Engineer: The target is an SRPBCC domain-containing protein from Pseudotabrizicola: MSGRTITLSRLIAAPVARVWRCWTDPTLLPQWFGPEGFTCQTHEIDLRQGGHWIFDMTGPDGKVWPNRHRYTRMEAPHRLEFLLDSGADDEAASEVVMTLTAEGDATRIRYAMTFPSLAARSMAVGFGAVDLGHQTLAKLSVMASTGSLAR

The starting design is a 69-residue minibinder: QELDFSEYEYGGMFMYARIQRAIRRVNPGYGELLEELAEAEDLEEFVRKMRKRMSPEDYRRVIEELRSQ

Backbone model:
């Protein structure tokens, strides 16, 4: 396993197509993305291969964190890849690979983030990135499994 | 004067990039140090290498730069 990668996995009680829609519908993604207590404020959103999502994430203490996703691969409904950074000049991006696999009527999500260096990963882990990532996937699970998406 | 790491909980995944930028802004001559820092396996090792390899003045300026971001 690469020393620069964090991998999260979760079984979501929803079909693959429903989980995929949560990631690729611009009215849905900003509603759930981020750890518990965080909200997204979208500046630009174009969820397609070659598109981007430029947004601020605001924490429960009111602190604002600029975020940029640049979508490099979008293969519906199973695979999404994007570069993640803060949008600052000269910043090396992290690479995210997200996959969805059917397990019966449920979906196995695998979310792998590869940092630009060992030090970048070490700092992220030390500040709680694994726990915060699990919180984010828990919010996805709730969004995907609610009846509002089934309509 | 001291960094309050509680301010960086969510931002921890961007912390390394912020430090790299601060070092470059203070003194662009630290390219070799930045390469060595990229291999640090924890925060203690990272900070120790910064303190050892940077002049005290540059280290102080990096801390000031990080506070202004």
């Amino acid at each position: 396993m690469s020393g620069r990668t964090i991998t999260l996995s979760r079984l979501i009680a929803a079909p693959v197509a429903r989980v995929w829609r949560c990631w690729t519908d611009p009215t849905l993604l900003p509603q759930w993305f981020g750890p518990e207590g965080f909200t997204c404020q979208t500046h630009e959103i174009d969820l397609r291969q070659g598109g981007h999502w430029i947004f601020d994430m605001t924490g429960p203490d009111g602190k604002v964190w600029p975020n940029r996703h640049r979508y490099t691969r979008m293969e519906a409904p199973h695979r999404l890849e994007f570069l993640l950074d803060s949008g600052a000049d000269d910043e090396a991006a992290s690479e995210v690979v997200m996959t969805l696999t059917a397990e019966g009527d449920a979906t196995r999500i695998r979310y792998a983030m590869t940092f630009p260096s060992l030090a970048a990963r070490s700092m992220a882990v030390g500040f709680g990135a694994v726990d915060l990532g699990h919180q984010t996937l828990a919010k996805l699970s709730v969004m995907a499994s609610t009846g509002s998406l089934a309509r | 004067q001291e960094l309050d790491f509680s301010e960086y909980e969510y931002g921890g995944m961007f912390m390394y990039a912020r430090i790299q930028r601060a070092i470059r802004r203070v003194n662009p001559g630290y390219g070799e140090l930045l390469e060595e820092l990229a291999e640090a396996e924890d925060l203690e090792e990272f900070v120790r290498k910064m303190r050892k390899r940077m002049s005290p003045e540059d280290y102080r300026r990096v801390i000031e730069e990080l506070r202004s971001q």

Where do they meet?

Analyst: The binder's first helix lies across the target's F38, M57, W65, N67 and L84, reaches an acidic loop around E91, and rests against a target helix running from L118 to F127. Binder residues farther along the chain also meet that helix. All structures and binding effects here are computed, not measured.

Engineer: The binder's G11, in the first helix, grazes the target's W65. Any binding penalty from G11K?

Analyst: Yes, a predicted penalty, so the starting sequence remains the working design. The mutant has no reliable pose, but a charge may be unwelcome beside this largely nonpolar patch.

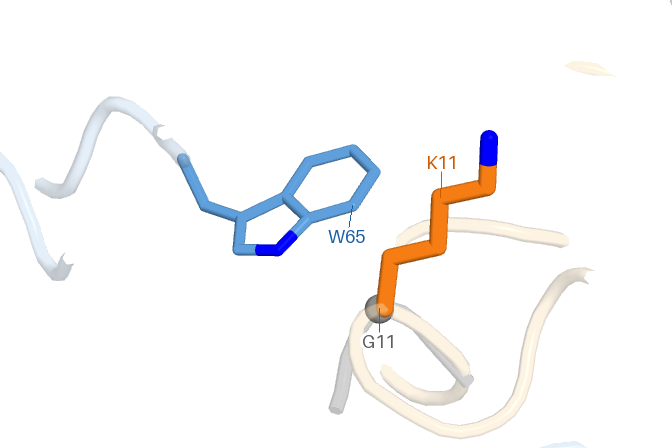
G11K near the target's W65, with the old side chain gray, the new one orange and target residues blue. Dashes in these pictures mark polar contacts in a single prediction; the description keeps to bonds found in a majority of the models.

Engineer: Next door, G12 brushes the target's M123, A124 and F127. Is the G12P mutant a weaker or stronger partner?

Analyst: Weaker, by prediction, so glycine stays. The binder cannot be placed with confidence. Proline lacks the backbone NH that a helix uses for hydrogen bonding and probably distorts this one.

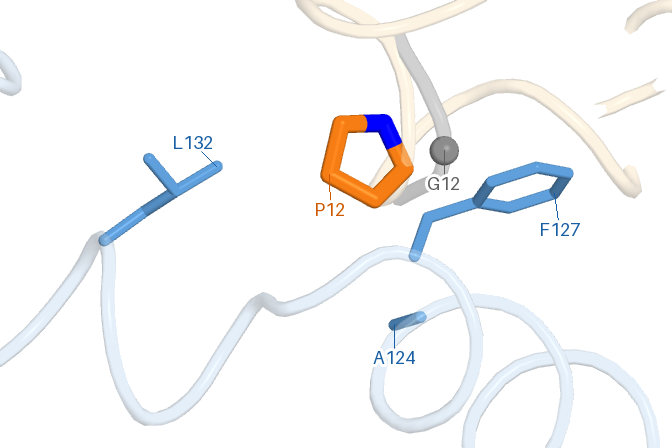
G12P with the target's A124, F127 and L132.

Engineer: The binder's loop residue E9 just reaches the target's F127 and L132. Does E9G hurt binding?

Analyst: No, predicted binding is essentially unchanged, and E9 is retained. Glycine still skims F127, suggesting that the glutamate adds little in this pose.

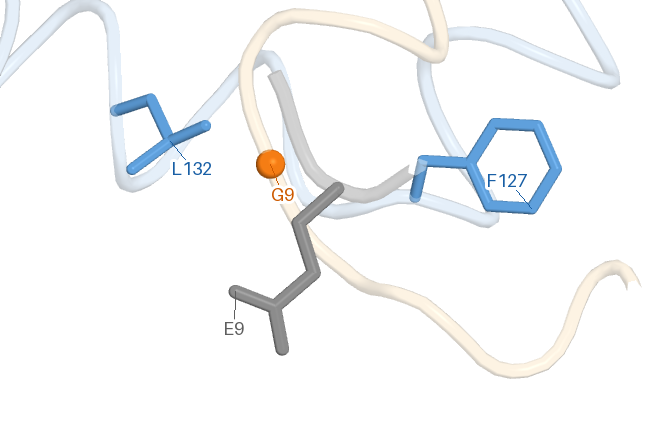
E9G with the target's F127 and L132.

Engineer: M15, in the first helix, rests against the target's M123 and F127. Any penalty from M15L?

Analyst: None; it's a predicted bonus, and M15L enters the working design. Leucine keeps both contacts, and the binder's L43 now meets F127, although A40 loses its backbone hydrogen bond to the target's A119. A less flexible hydrophobic side chain may fit this surface better.

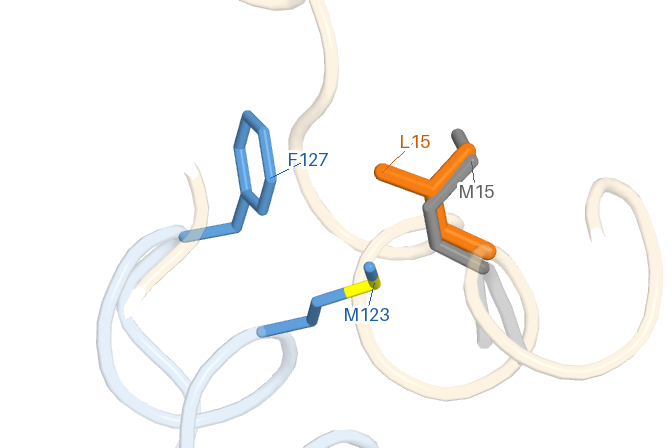
M15L with the target's M123 and F127.

Engineer: The binder's loop residue F5 lies against the target's F127, while G11 hardly meets W65. Is F5L+G11F a weaker or stronger partner?

Analyst: Weaker, as modelled, so neither substitution is kept. L5 holds on to F127, F11 contacts the target's F38, M57 and W65, and the binder's M13 reaches F115. However, the binder's Y10 loses its W65 contact and its hydrogen bond to N67. This pair alone cannot show which substitution is responsible.

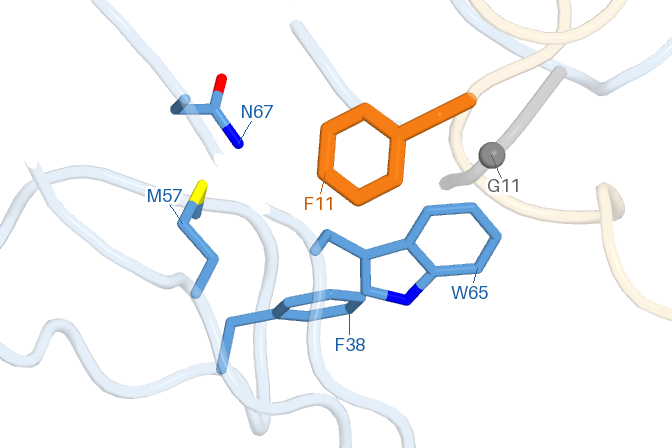
G11F with the target's F38, M57, W65 and N67.

Engineer: A38, in the second helix, hydrogen-bonds backbone to backbone with the target's L118 and A119. Does A38P hurt binding?

Analyst: Yes, it hurts predicted binding badly and is dropped. No dependable pose emerges. Proline likely bends the backbone that has to line up with the start of the target's helix.

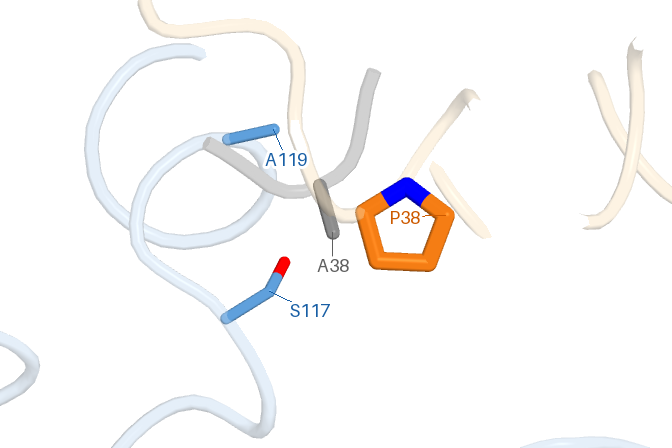
A38P with the target's S117 and A119.

Engineer: Back to G11 and its faint contact with the target's W65. Any penalty from G11F alone?

Analyst: None predicted, and no bonus either, so glycine remains. The ring again meets the target's F38, M57 and W65. The binder's Y10 gives up W65 and its N67 hydrogen bond while gaining L132, and M13 gains F115. The gains and losses seem to cancel. Since a ring fits, size alone probably doesn't explain the lysine result.

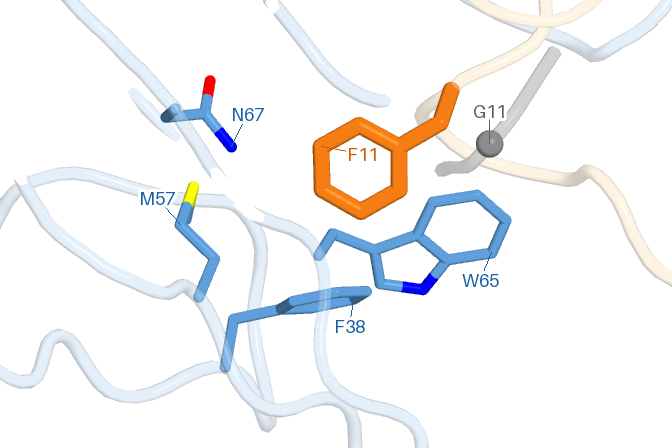
G11F beside the target's F38, M57, W65 and N67.

Engineer: In the working design, first-helix R21 only skims the target's A88 and D89. Is R21F a weaker or stronger partner?

Analyst: Far weaker in the prediction, so arginine stays. Phenylalanine sits against the target's D90 and E91, and the binder shifts. This acidic loop plausibly prefers a positive, hydrogen-bonding neighbour to a nonpolar ring.

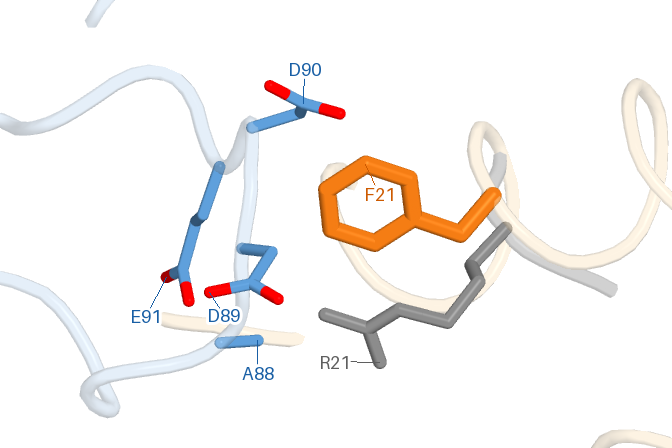
R21F with the target's A88, D89, D90 and E91.

Engineer: First-helix Y16 contacts the target's S117, A119, A120 and M123, and loop residue A40 brushes L118, A119 and S122. Does Y16A+A40V hurt binding?

Analyst: No, it helps predicted binding greatly, and both join the working design. A16 still meets A119, A120 and M123, while V40 grazes A119. The binder's R21 now lies against D90 and E91, forming a salt bridge with E91. Removing the bulky tyrosine may let the helix settle better, but neither substitution can be credited separately.

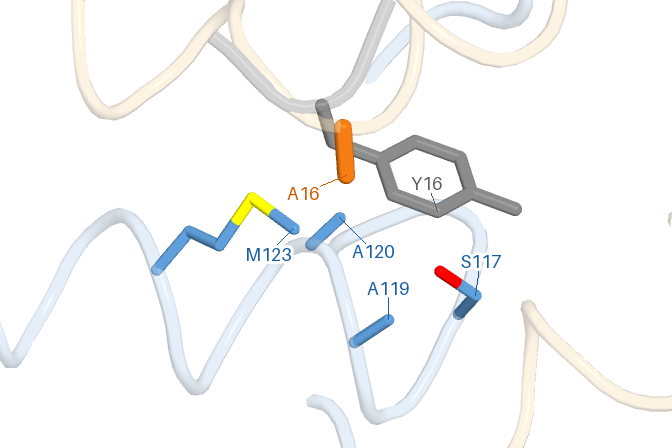
Y16A with the target's S117, A119, A120 and M123.

Engineer: The binder's loop residue D42 has no lasting target contact, while L43, in the third helix, leans on the target's M123 and F127. Any penalty from D42E+L43K?

Analyst: Yes, a computed penalty, and the pair is discarded. E42 just reaches the target's S122, and K43 makes no stable contact. The binder's R21 trades its E91 salt bridge for a hydrogen bond to the D89 backbone, and its Y8 loses F127. Lost hydrophobic packing may contribute, though the two substitutions are confounded.

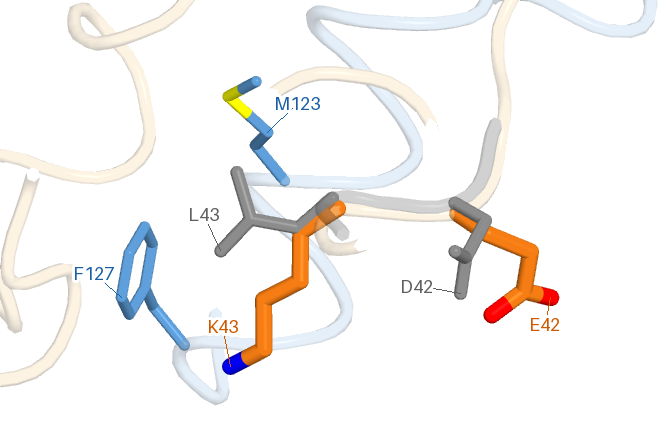
D42E+L43K with the target's M123 and F127.

Engineer: First-helix R24 hydrogen-bonds to the backbone of the target's D90. Is R24K a weaker or stronger partner?

Analyst: Apparently neither, as computed, so R24 remains. Lysine only brushes D90. Either that hydrogen bond matters little, or keeping a positive charge near the acidic loop is enough.

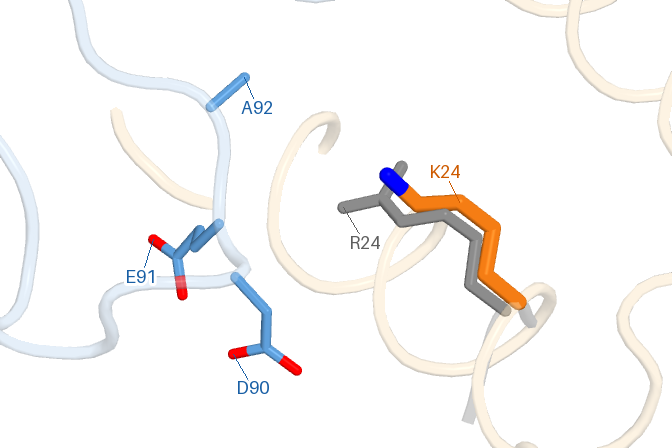
R24K with the target's D90, E91 and A92.

Engineer: Take L43 again, resting on the target's M123 and F127. Does L43R hurt binding?

Analyst: No, modelled binding is about the same, and leucine stays. Arginine keeps M123. The binder's R21 loses its salt bridge to E91, but its R18 forms one and hydrogen-bonds to S86. These contacts may compensate, so a positive charge at position 43 is not necessarily costly.

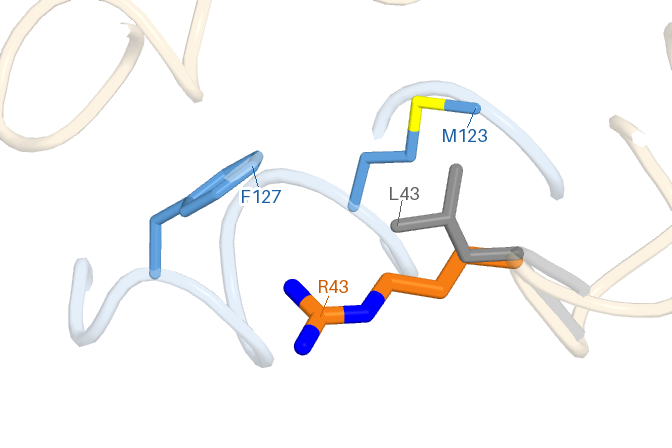
L43R with the target's M123 and F127.

Engineer: L15 sits against the target's M123 and F127, and R21 meets A88, D90 and E91, salt-bridging to E91. Any penalty from L15K+R21N?

Analyst: Yes, a large predicted penalty, and neither is carried forward. There is no trustworthy pose to inspect. The pair puts a charge on a hydrophobic patch and removes one from beside the acidic loop, and either could do harm.

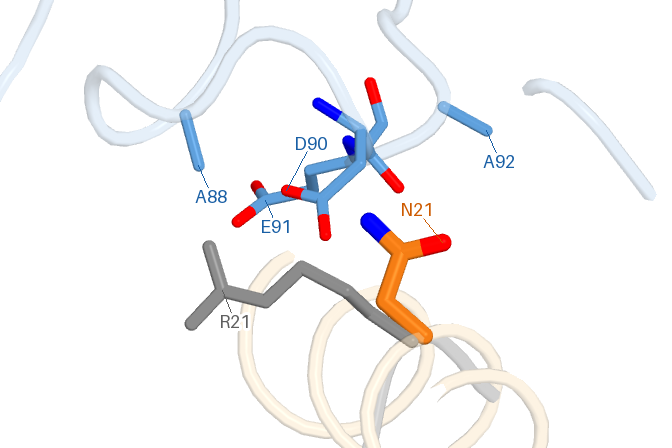
R21N, overlaid on the earlier design's pose, with the target's A88, D90, E91 and A92.

Engineer: With L15 on that same M123 and F127 patch, is L15F a weaker or stronger partner?

Analyst: Weaker, the prediction says, so leucine remains. Phenylalanine touches both residues, but the binder's Y8 and L43 lose the target's F127. The larger ring seems to crowd out its neighbours.

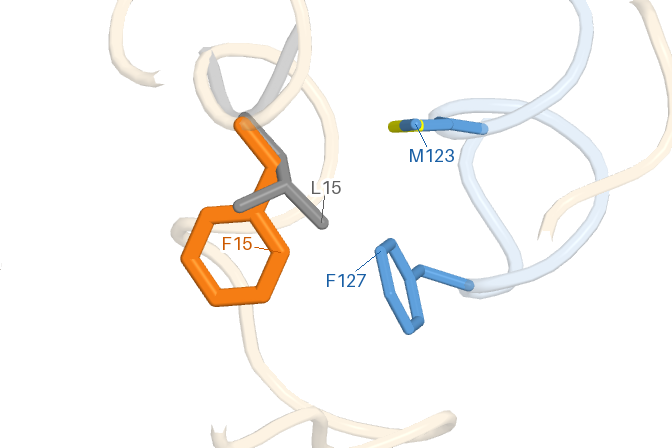
L15F with the target's M123 and F127.

Engineer: First-helix F14 lies across the target's N67, L84, D85 and S86. Does F14L hurt binding?

Analyst: Yes, predicted binding falls sharply, and F14 stays. Leucine keeps L84, D85 and S86 but misses N67, while the binder's M13 picks up M113. A broad, flat ring probably covers this strand surface in a way leucine cannot.

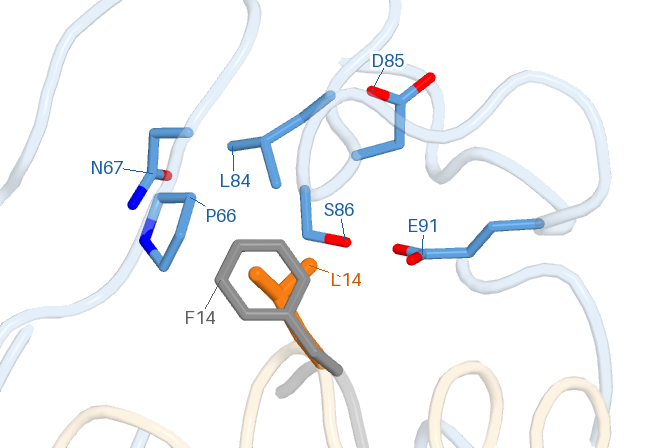
F14L with the target's P66, N67, L84, D85, S86 and E91.

Engineer: The binder's D42 has no regular partner on the target. Any penalty from D42E alone?

Analyst: None expected, and no bonus either, so it isn't adopted. E42 grazes the target's S122. The binder's R18 and R21 gain hydrogen bonds, while its F5 and Y8 lose aromatic contacts. The earlier D42E+L43K penalty therefore likely comes from the lysine or from the combination.

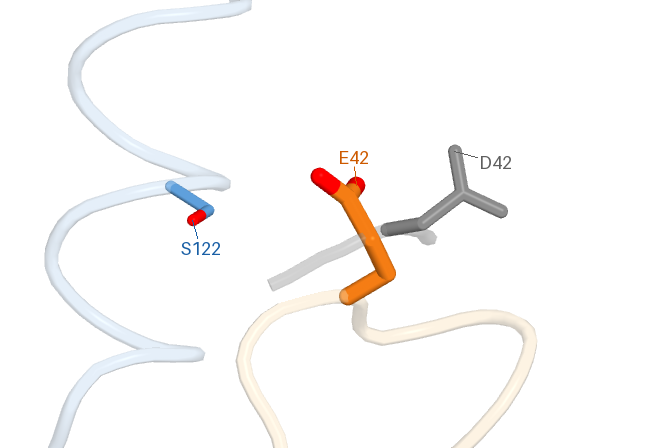
D42E with the target's S122.

Engineer: The binder's F5 rests on the target's F127. Does F5L alone hurt binding?

Analyst: No, it helps in the prediction and joins the working design. L5 moves to the target's M123 as the pose shifts. The binder's E9 gains a salt bridge to K63, though it also nears the like-charged D61. Its Y8 loses W65 and F127, and Y10 loses P35. The smaller side chain may allow better seating overall. The weaker prediction for F5L+G11F, which also lacks Y16A+A40V, suggests that this benefit depends on context.

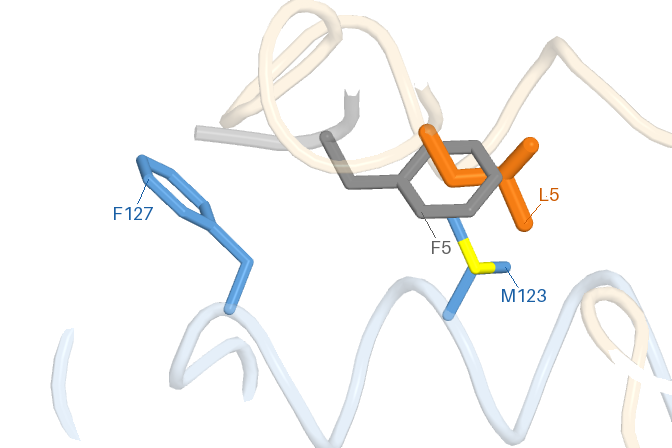
F5L with the target's M123 and F127.

Engineer: Which design comes out best overall?

Analyst: The one carrying F5L+M15L+Y16A+A40V, which has a confidently modelled interface and far better predicted binding than the start: QELDLSEYEYGGMFLAARIQRAIRRVNPGYGELLEELAEVEDLEEFVRKMRKRMSPEDYRRVIEELRSQ

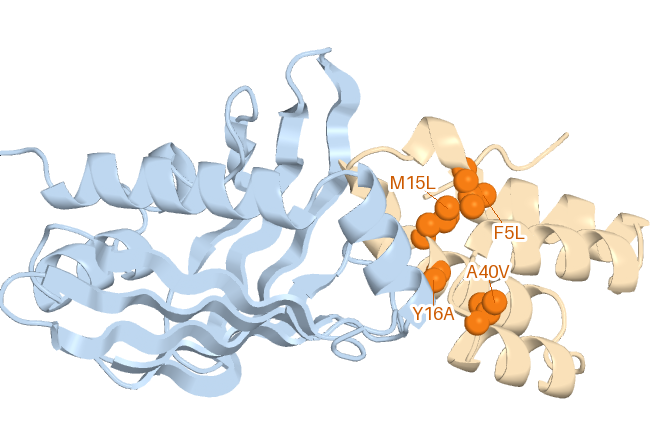
The final complex, with the target pale blue, the binder pale orange and side chains that differ from the start as orange spheres.

Engineer: What does this target want from a binder?

Analyst: The predictions favor an interface carried by the first helix: an aromatic ring at 14 over the target's N67 and L84, leucine at 15 by M123 and F127, and arginine at 21 beside the acidic loop. The binder's Y10 and M13 also pack well, though no mutant tests them. Around that core, the predictions favor leucine at 5 and a small alanine at 16 paired with valine at 40, whose backbone bonds to the target's A119 in the final pose. Position 43 accepts leucine or arginine, both of which reach M123, and positions 24 and 42 tolerate conservative swaps.

They disfavor proline at helical positions 12 and 38, lysine at 11, leucine at 14, and phenylalanine at 15 or 21. Lysine at 15 or 43 and asparagine at 21 are also suspect, although each appears only in a double mutant.